# A minibinder against a Rhodothermales BLUF domain-containing protein

Target, a BLUF domain-containing protein from Rhodothermales (possibly one domain of it): MDDLYALVYVSEAVSPFTEAELDTLLEVSRAYNRRLGVTGFLAYEDPVAEERPGTFVQRIEGPRDAVRDVFEQRILPATRHVNVEVKMEGAIRQRTFGDWTMAFQRRAADDPEGFDHLVDRLGPPPA

Starting design, a 68-residue minibinder: SNYPYENDPYLAPGDDPEIAAKVRQIYAQLKAAGVSFDEIIEIIKRLRQRGLITPDANFTVEELRALL

## The site

The site centred on a target helix carrying Phe71, Glu72, Gln73, Arg74 and Leu76, and on the following loop, Pro77 to Val84. Another helical stretch contributed Glu21, Leu25 and Tyr32, while strands supplied Leu7, Val86 and Glu89. The binder met this surface with a long amino-terminal loop and two helices.

All structures and binding effects described here were computed, and none was measured. Each variant was made from the working design, the best up to that point, and compared with it.

## The amino-terminal loop and helix 1

The bottom line on p.Tyr10Gln, p.Arg24Trp and p.Tyr27Asn together was far poorer predicted binding. The variant had no reliable placement on the target. Originally, the binder's loop residue Tyr10 had rested against target Gln73. In helix 1, Arg24 had hydrogen-bonded to the backbone of target Gln73, while Tyr27 had bonded to target Glu72 and lain against Leu76. Shorter amides and a bulky indole may have been unable to reproduce these contacts, but no single change could be blamed.

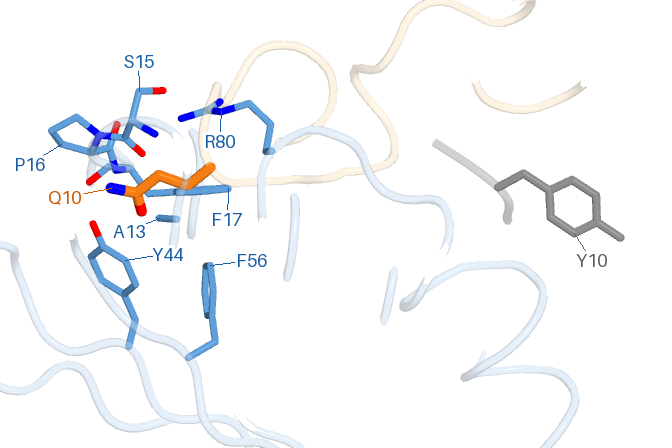
The p.Tyr10Gln change, overlaid on the earlier pose near target Phe17, Phe56 and Arg80, with the old side chain gray, the new one orange and target residues blue. Each close-up shows one of several predicted models, with close polar atoms joined by dashes; the text follows the consensus of the predictions, so the two can differ.

Benchmarked against the working design, the variant with p.Glu6Leu, p.Pro9Val and p.Tyr27His ranked far lower for predicted binding. Its position on the target was uncertain. Binder Glu6 had lacked a steady partner, but Pro9 had touched target Tyr32 and bonded through its backbone to Arg74. Losing proline's rigidity or the reach of binder Tyr27 could each have mattered.

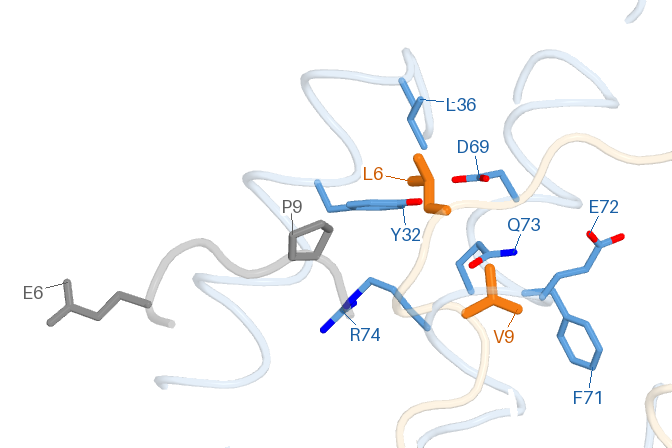
The p.Pro9Val and p.Glu6Leu changes, overlaid on the earlier pose near target Tyr32, Gln73 and Arg74.

Assessed alone, p.Ala12Phe was predicted to underperform the working design by a wide margin. Binder Ala12, in the loop, had only grazed target Leu25, and the phenylalanine variant yielded no trustworthy complex. The loop as it then stood may have been unable to accommodate the ring.

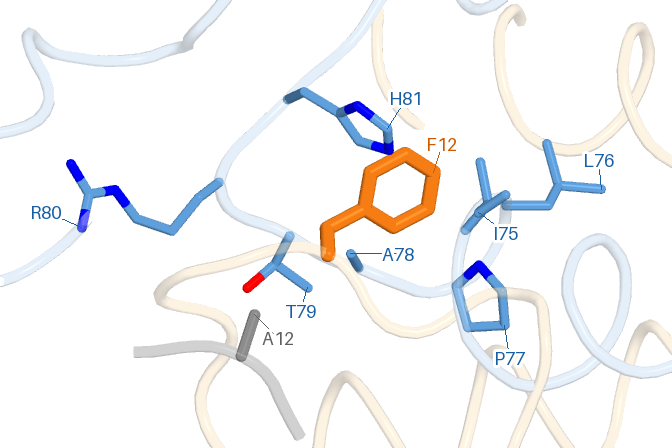
The p.Ala12Phe change, overlaid on the earlier pose near target Ala78, Arg80 and His81.

## The two helices and the neighbouring loop

For p.Phe37Lys, the bottom line was much weaker modelled binding. Phe37, in binder helix 2, had nestled among target Leu7, Arg68, Phe71 and Glu89; with lysine, no dependable pose emerged. This patch probably favored a nonpolar ring over a flexible, charged chain, despite the nearby glutamate.

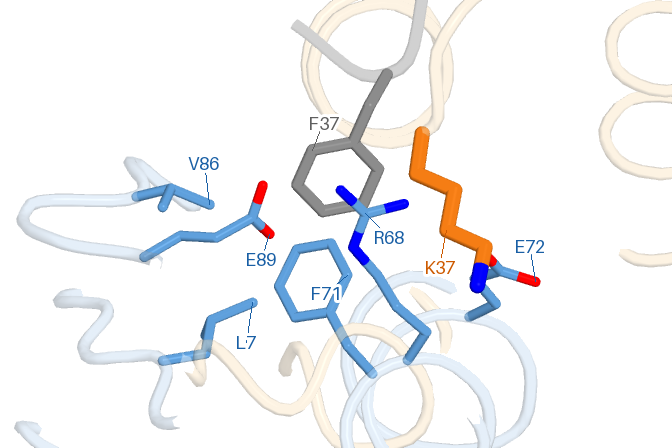
The p.Phe37Lys change, overlaid on the earlier pose near target Leu7, Arg68, Phe71 and Glu89.

Against the working design, p.Arg24Leu ranked far lower for computed binding. The binder could not be placed with confidence. Its arginine had both lain against target Pro77 and bonded to the backbone of Gln73. Leucine could offer nonpolar surface but no side-chain hydrogen bond, suggesting that this position needed a long donor.

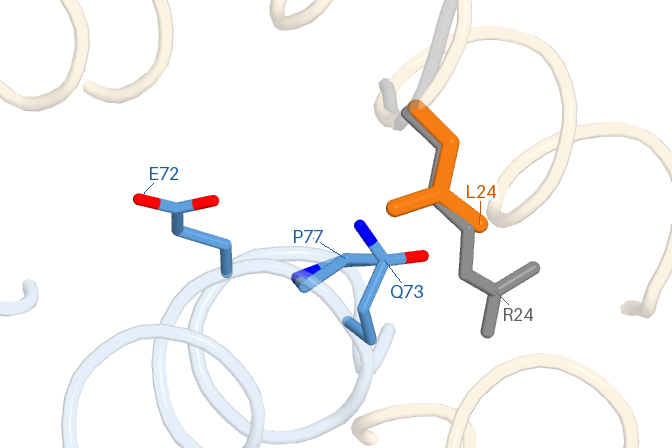
The p.Arg24Leu change, overlaid on the earlier pose near target Glu72, Gln73 and Pro77.

Assessed together, p.Phe37Tyr, p.Ile41Glu and p.Ile44Leu were predicted to fall far short of the working design. No credible pose was found. All lay in binder helix 2, where Ile41 had contacted target Phe71 and Val86, and Ile44 had contacted target Leu76. Burying a carboxylate there would plausibly have been costly, although the added hydroxyl and altered branching could also have contributed.

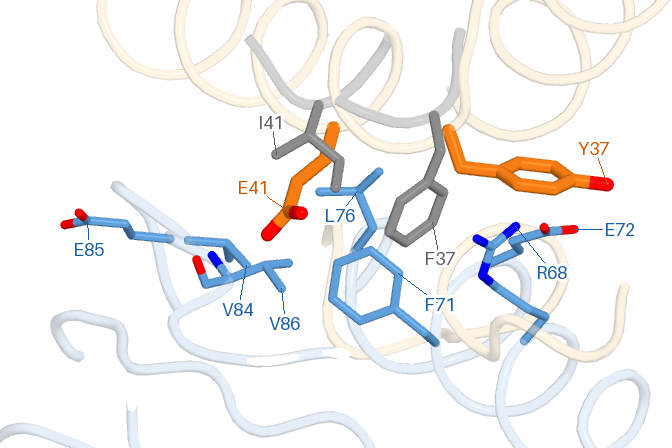
The p.Phe37Tyr and p.Ile41Glu changes, overlaid on the earlier pose near target Arg68, Phe71 and Val86.

The bottom line on p.Val23Thr was improved predicted binding. Threonine, similar in shape to valine but carrying a hydroxyl, kept helix 1 in contact with target Pro77. Elsewhere, binder Arg48 traded hydrogen bonds to the backbone of target Leu76 and Pro77 for one to the backbone of Thr79. The benefit may have come from this adjustment, since the local contact was unchanged. This variant became the working design.

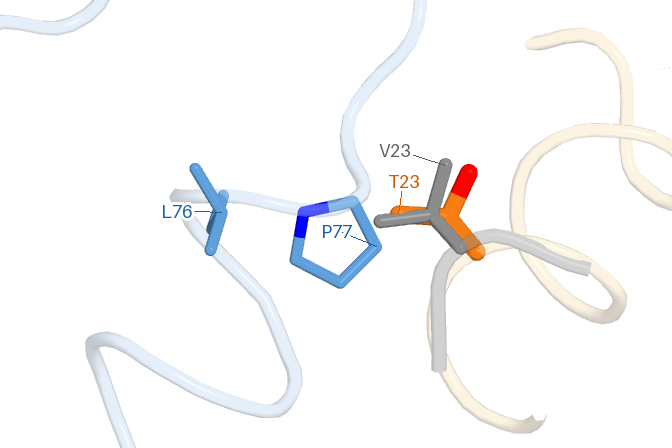
The p.Val23Thr change beside target Leu76 and Pro77.

Benchmarked against that design, the variant with p.Pro13Ala, p.Arg24Lys and p.Arg48Lys ranked lower for predicted binding. Binder Ala13 lost proline's contacts with target Glu21 and Thr24, and binder Lys24 lost the bond to the backbone of target Gln73. In helix 2, Lys48 still bonded to the target's backbone, at Leu76, Ala78 and His81. Keeping the positive charges was therefore not enough, though the responsible change was not isolated.

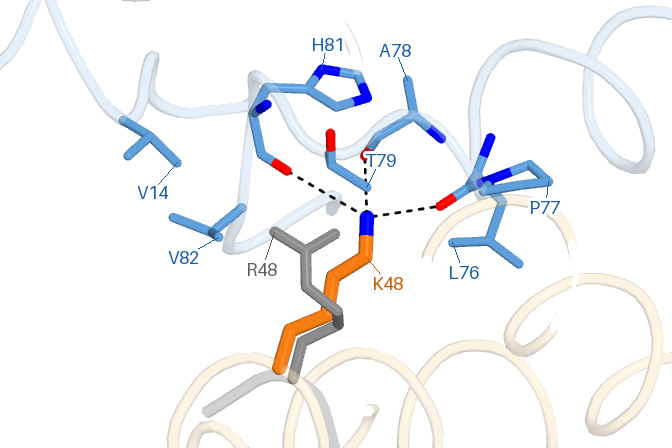
The p.Arg48Lys change near target Leu76, Ala78, Thr79 and His81.

On assessment, p.Phe37His was predicted to perform far below the working design. The contacts of binder Phe37 around target Leu7 and Phe71 gave way to an unresolved pose. Histidine is aromatic but smaller and more polar, so this result, like the lysine one, pointed to a need for hydrophobic bulk.

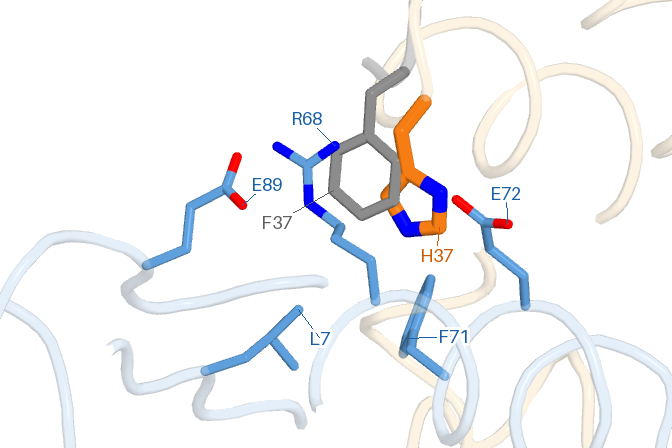
The p.Phe37His change, overlaid on the earlier pose near target Leu7, Arg68 and Phe71.

Combining p.Glu6Lys, p.Tyr10Phe and p.Arg24Lys gave far poorer expected binding. The complex was not modelled reliably. Binder Glu6 had had no steady contact, whereas Tyr10 had by then lain against target Tyr32, Gln73 and Arg74. Removing its hydroxyl, or the guanidinium of binder Arg24, might have unsettled that region, so even conservative changes could not be assumed harmless.

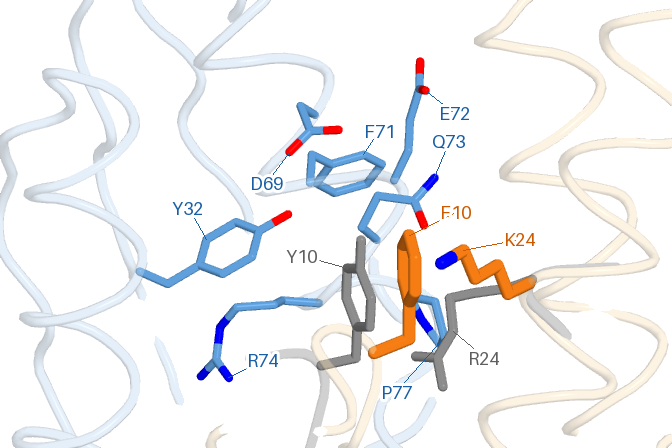
The p.Tyr10Phe and p.Arg24Lys changes, overlaid on the earlier pose near target Tyr32, Gln73, Arg74 and Pro77.

## The loop leading into helix 1

Compared with the working design, p.Asp8Glu ranked higher for predicted binding. Neither acid touched the target steadily. Binder Tyr3 gained contact with target Val28, but binder Tyr10 and Pro13 lost contacts, and binder Arg24 approached the like-charged target Arg74. These mixed shifts did not explain the gain. The change was carried forward.

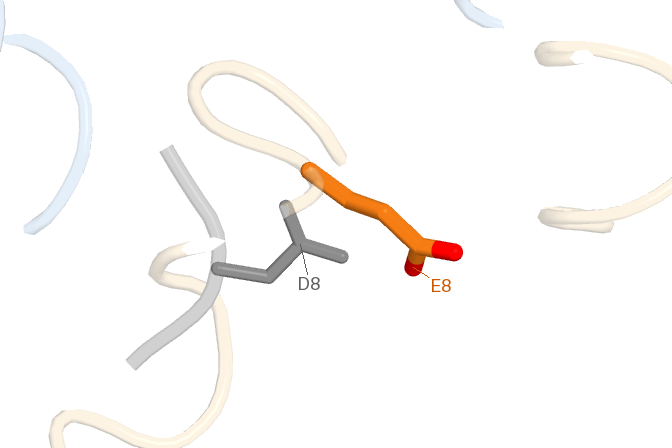
The p.Asp8Glu change, with no target residue close enough to be drawn.

Assessed as a set, p.Pro4Asp, p.Leu11Gly and p.Ala12Phe were predicted to outperform the working design. Binder position 4 stayed without a steady partner, and Gly11 only brushed target Val28 and Arg74. Binder Ala12 had touched just target Phe17, but Phe12 filled a pocket lined by Phe17, Leu25, Phe56, Ala78, Arg80 and His81. The backbone of binder Tyr10 also gained a bond to target Arg74, and binder Arg24 no longer sat close to that charge.

The same phenylalanine had scored very poorly alone in the starting design. Glycine's flexibility may now have let the ring settle, although the other accumulated changes could also have been responsible. All three changes entered the working design.

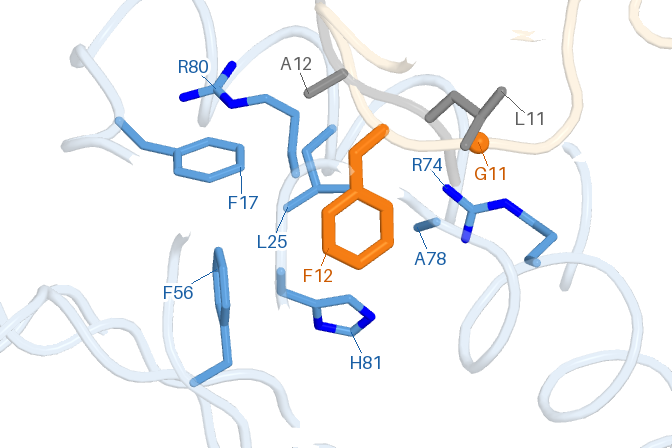
The p.Ala12Phe and p.Leu11Gly changes near target Phe17, Leu25, Phe56, Arg74 and His81.

The bottom line on p.Tyr10Trp, p.Asp15Ser and p.Arg24Thr was much poorer predicted binding. The binder shifted on the target, and its Trp10 lay against target Ala78 without the backbone bond to Arg74. Binder Ser15 kept aspartate's bonds to the backbone of target Thr79 and Arg80, but lost the one to the Thr79 side chain. Binder Thr24 scarcely reached the target. The combined loss of polar anchors was a likely cause.

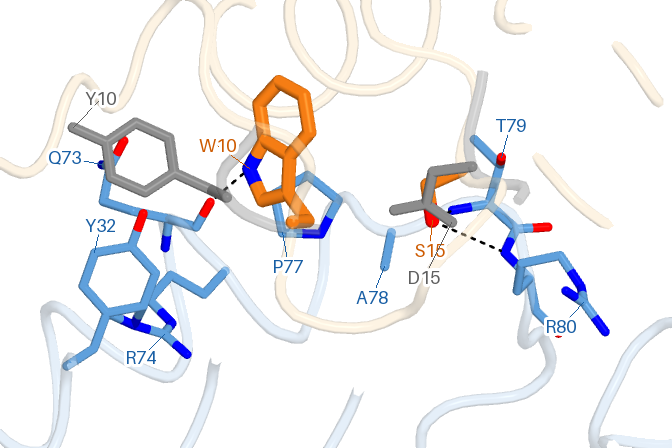
The p.Asp15Ser and p.Tyr10Trp changes near target Arg74, Ala78, Thr79 and Arg80.

Set against the working design, p.Gly14Lys ranked lower for computed binding. Glycine had only skimmed target Arg80, whereas lysine formed a salt bridge with target Glu21. However, binder Pro13 lost contact with target Thr24 and Leu25, and binder Tyr10 exchanged its bond to target Arg74 for one to Asn33. An exposed ion pair apparently did not repay the rearrangement of the loop.

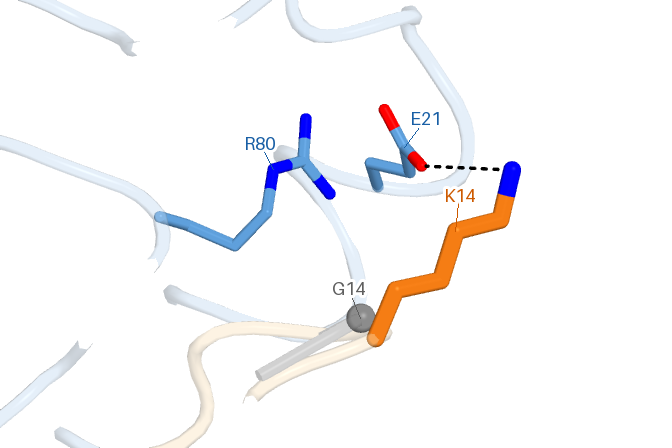
The p.Gly14Lys change near target Glu21 and Arg80.

When assessed, p.Tyr5Trp was predicted to perform much like the working design. Binder Tyr5 had leaned on target Tyr32, and the larger indole reached Ala31 and Arg35 as well. Extra contact at this edge seemed to add little, and tyrosine stayed.

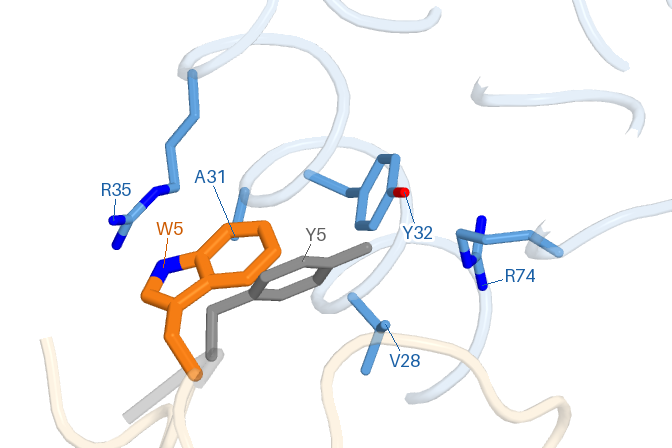
The p.Tyr5Trp change near target Ala31, Tyr32 and Arg35.

For p.Asp15His, the result was poorer modelled binding. Histidine kept the hydrogen bonds to target Thr79 but lost the one to the backbone of Arg80, and binder Tyr10 lost its bond to target Arg74. A compact carboxylate, able to accept bonds from neighbouring backbone amides, probably suited this target loop better.

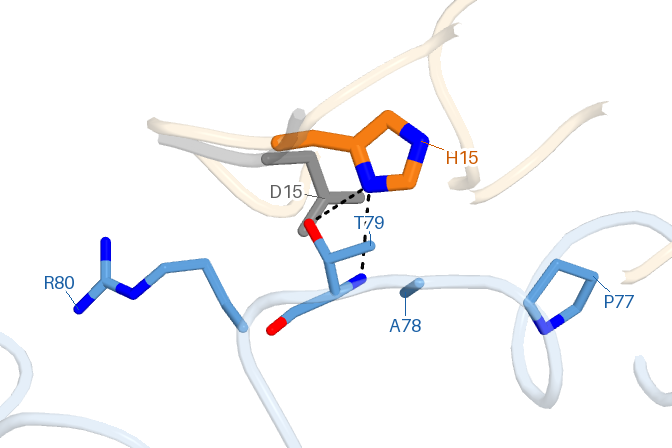
The p.Asp15His change near target Ala78, Thr79 and Arg80.

## The loop and Lys45 of helix 2

Benchmarked against the working design, the variant with p.Glu6Met, p.Asp15Gly and p.Lys45Ser ranked far lower for predicted binding. Binder Met6 gained backbone bonds to target Tyr32 and Arg74, but binder Gly15 gave up all of aspartate's bonds to target Thr79 and Arg80. In helix 2, Ser45 hardly touched target Asn83, where lysine had rested. Given the histidine result, losing binder Asp15 was a plausible, though unisolated, cause.

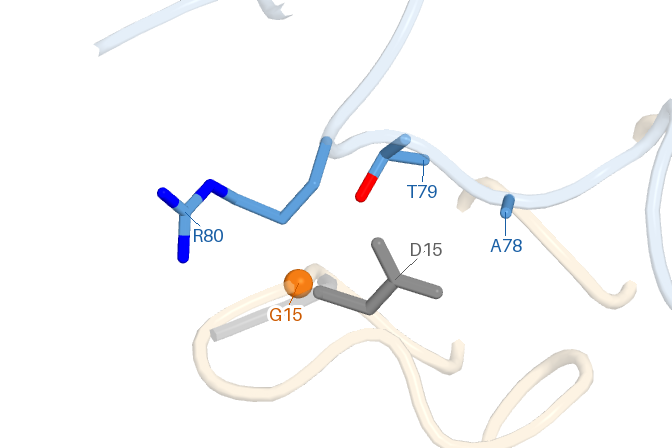
The p.Asp15Gly change near target Ala78, Thr79 and Arg80.

Assessed by itself, p.Glu6Lys was predicted to perform about as well as the working design. Neither side chain had a steady partner, although the backbone of binder Pro9 gained a bond to target Arg74. Charge at this position seemed unimportant in this background, and the change was not kept.

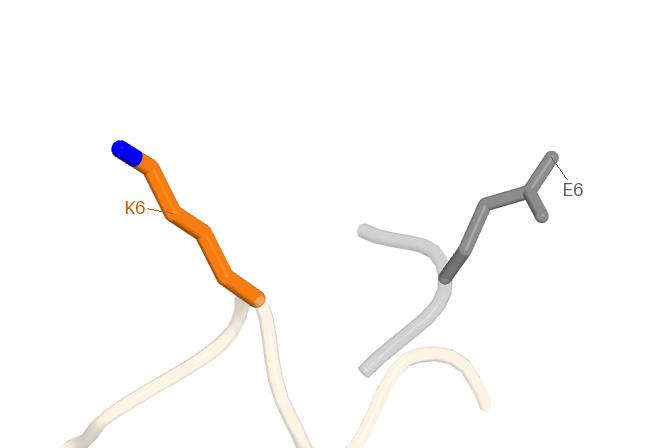
The p.Glu6Lys change, with the old binder overlaid on the new pose and no target residue close enough to be drawn.

The bottom line on p.Lys45Thr was essentially unaffected predicted binding. Binder Lys45 had lain against target Asn83, while threonine only grazed Asn83 and Val84. That contact appeared dispensable, and the working design stood.

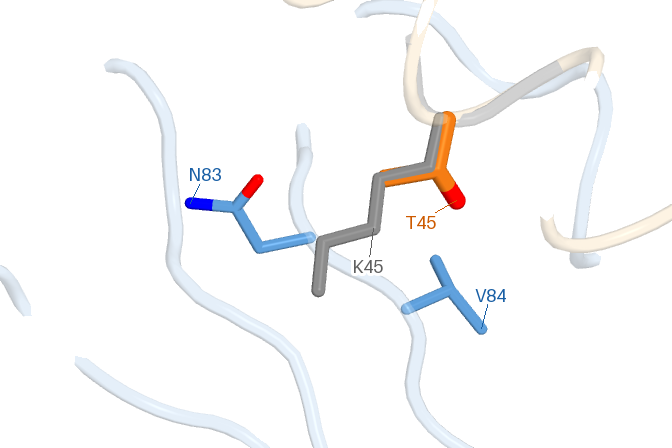
The p.Lys45Thr change near target Asn83 and Val84.

## What the target wanted

The best design overall carried p.Pro4Asp, p.Asp8Glu, p.Leu11Gly, p.Ala12Phe and p.Val23Thr. It ranked far above the start for predicted binding, with a confidently modelled interface.

Final design: SNYDYENEPYGFPGDDPEIAAKTRQIYAQLKAAGVSFDEIIEIIKRLRQRGLITPDANFTVEELRALL

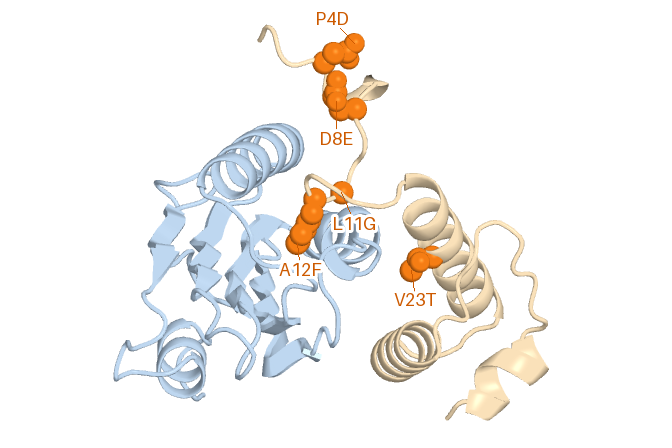
The whole final complex, with the target pale blue, the binder pale orange and side chains that differ from the start as orange spheres.

The predictions favored two hydrophobic anchors: binder Phe37 against target Leu7 and Phe71, and binder Phe12 in the pocket around target Phe17, Leu25 and Phe56. The latter was favored only in the remodelled loop that included Gly11. Binder Pro13, Tyr27, Ile41 and Ile44 supplied further packing, though none was tested alone.

The favored polar contacts largely involved the target's backbone: binder Asp15 at Thr79 and Arg80, binder Arg24 at Gln73 and, with less direct evidence, binder Arg48 at Ala78, Thr79 and His81. Threonine was preferred to valine at binder position 23, beside target Pro77, while positions 5, 6 and 45 tolerated the single changes tried.

The predictions argued against charged or polar side chains at binder position 37, against replacing Asp15 or Arg24, and against trading Gly14 for a salt bridge that disturbed the surrounding loop.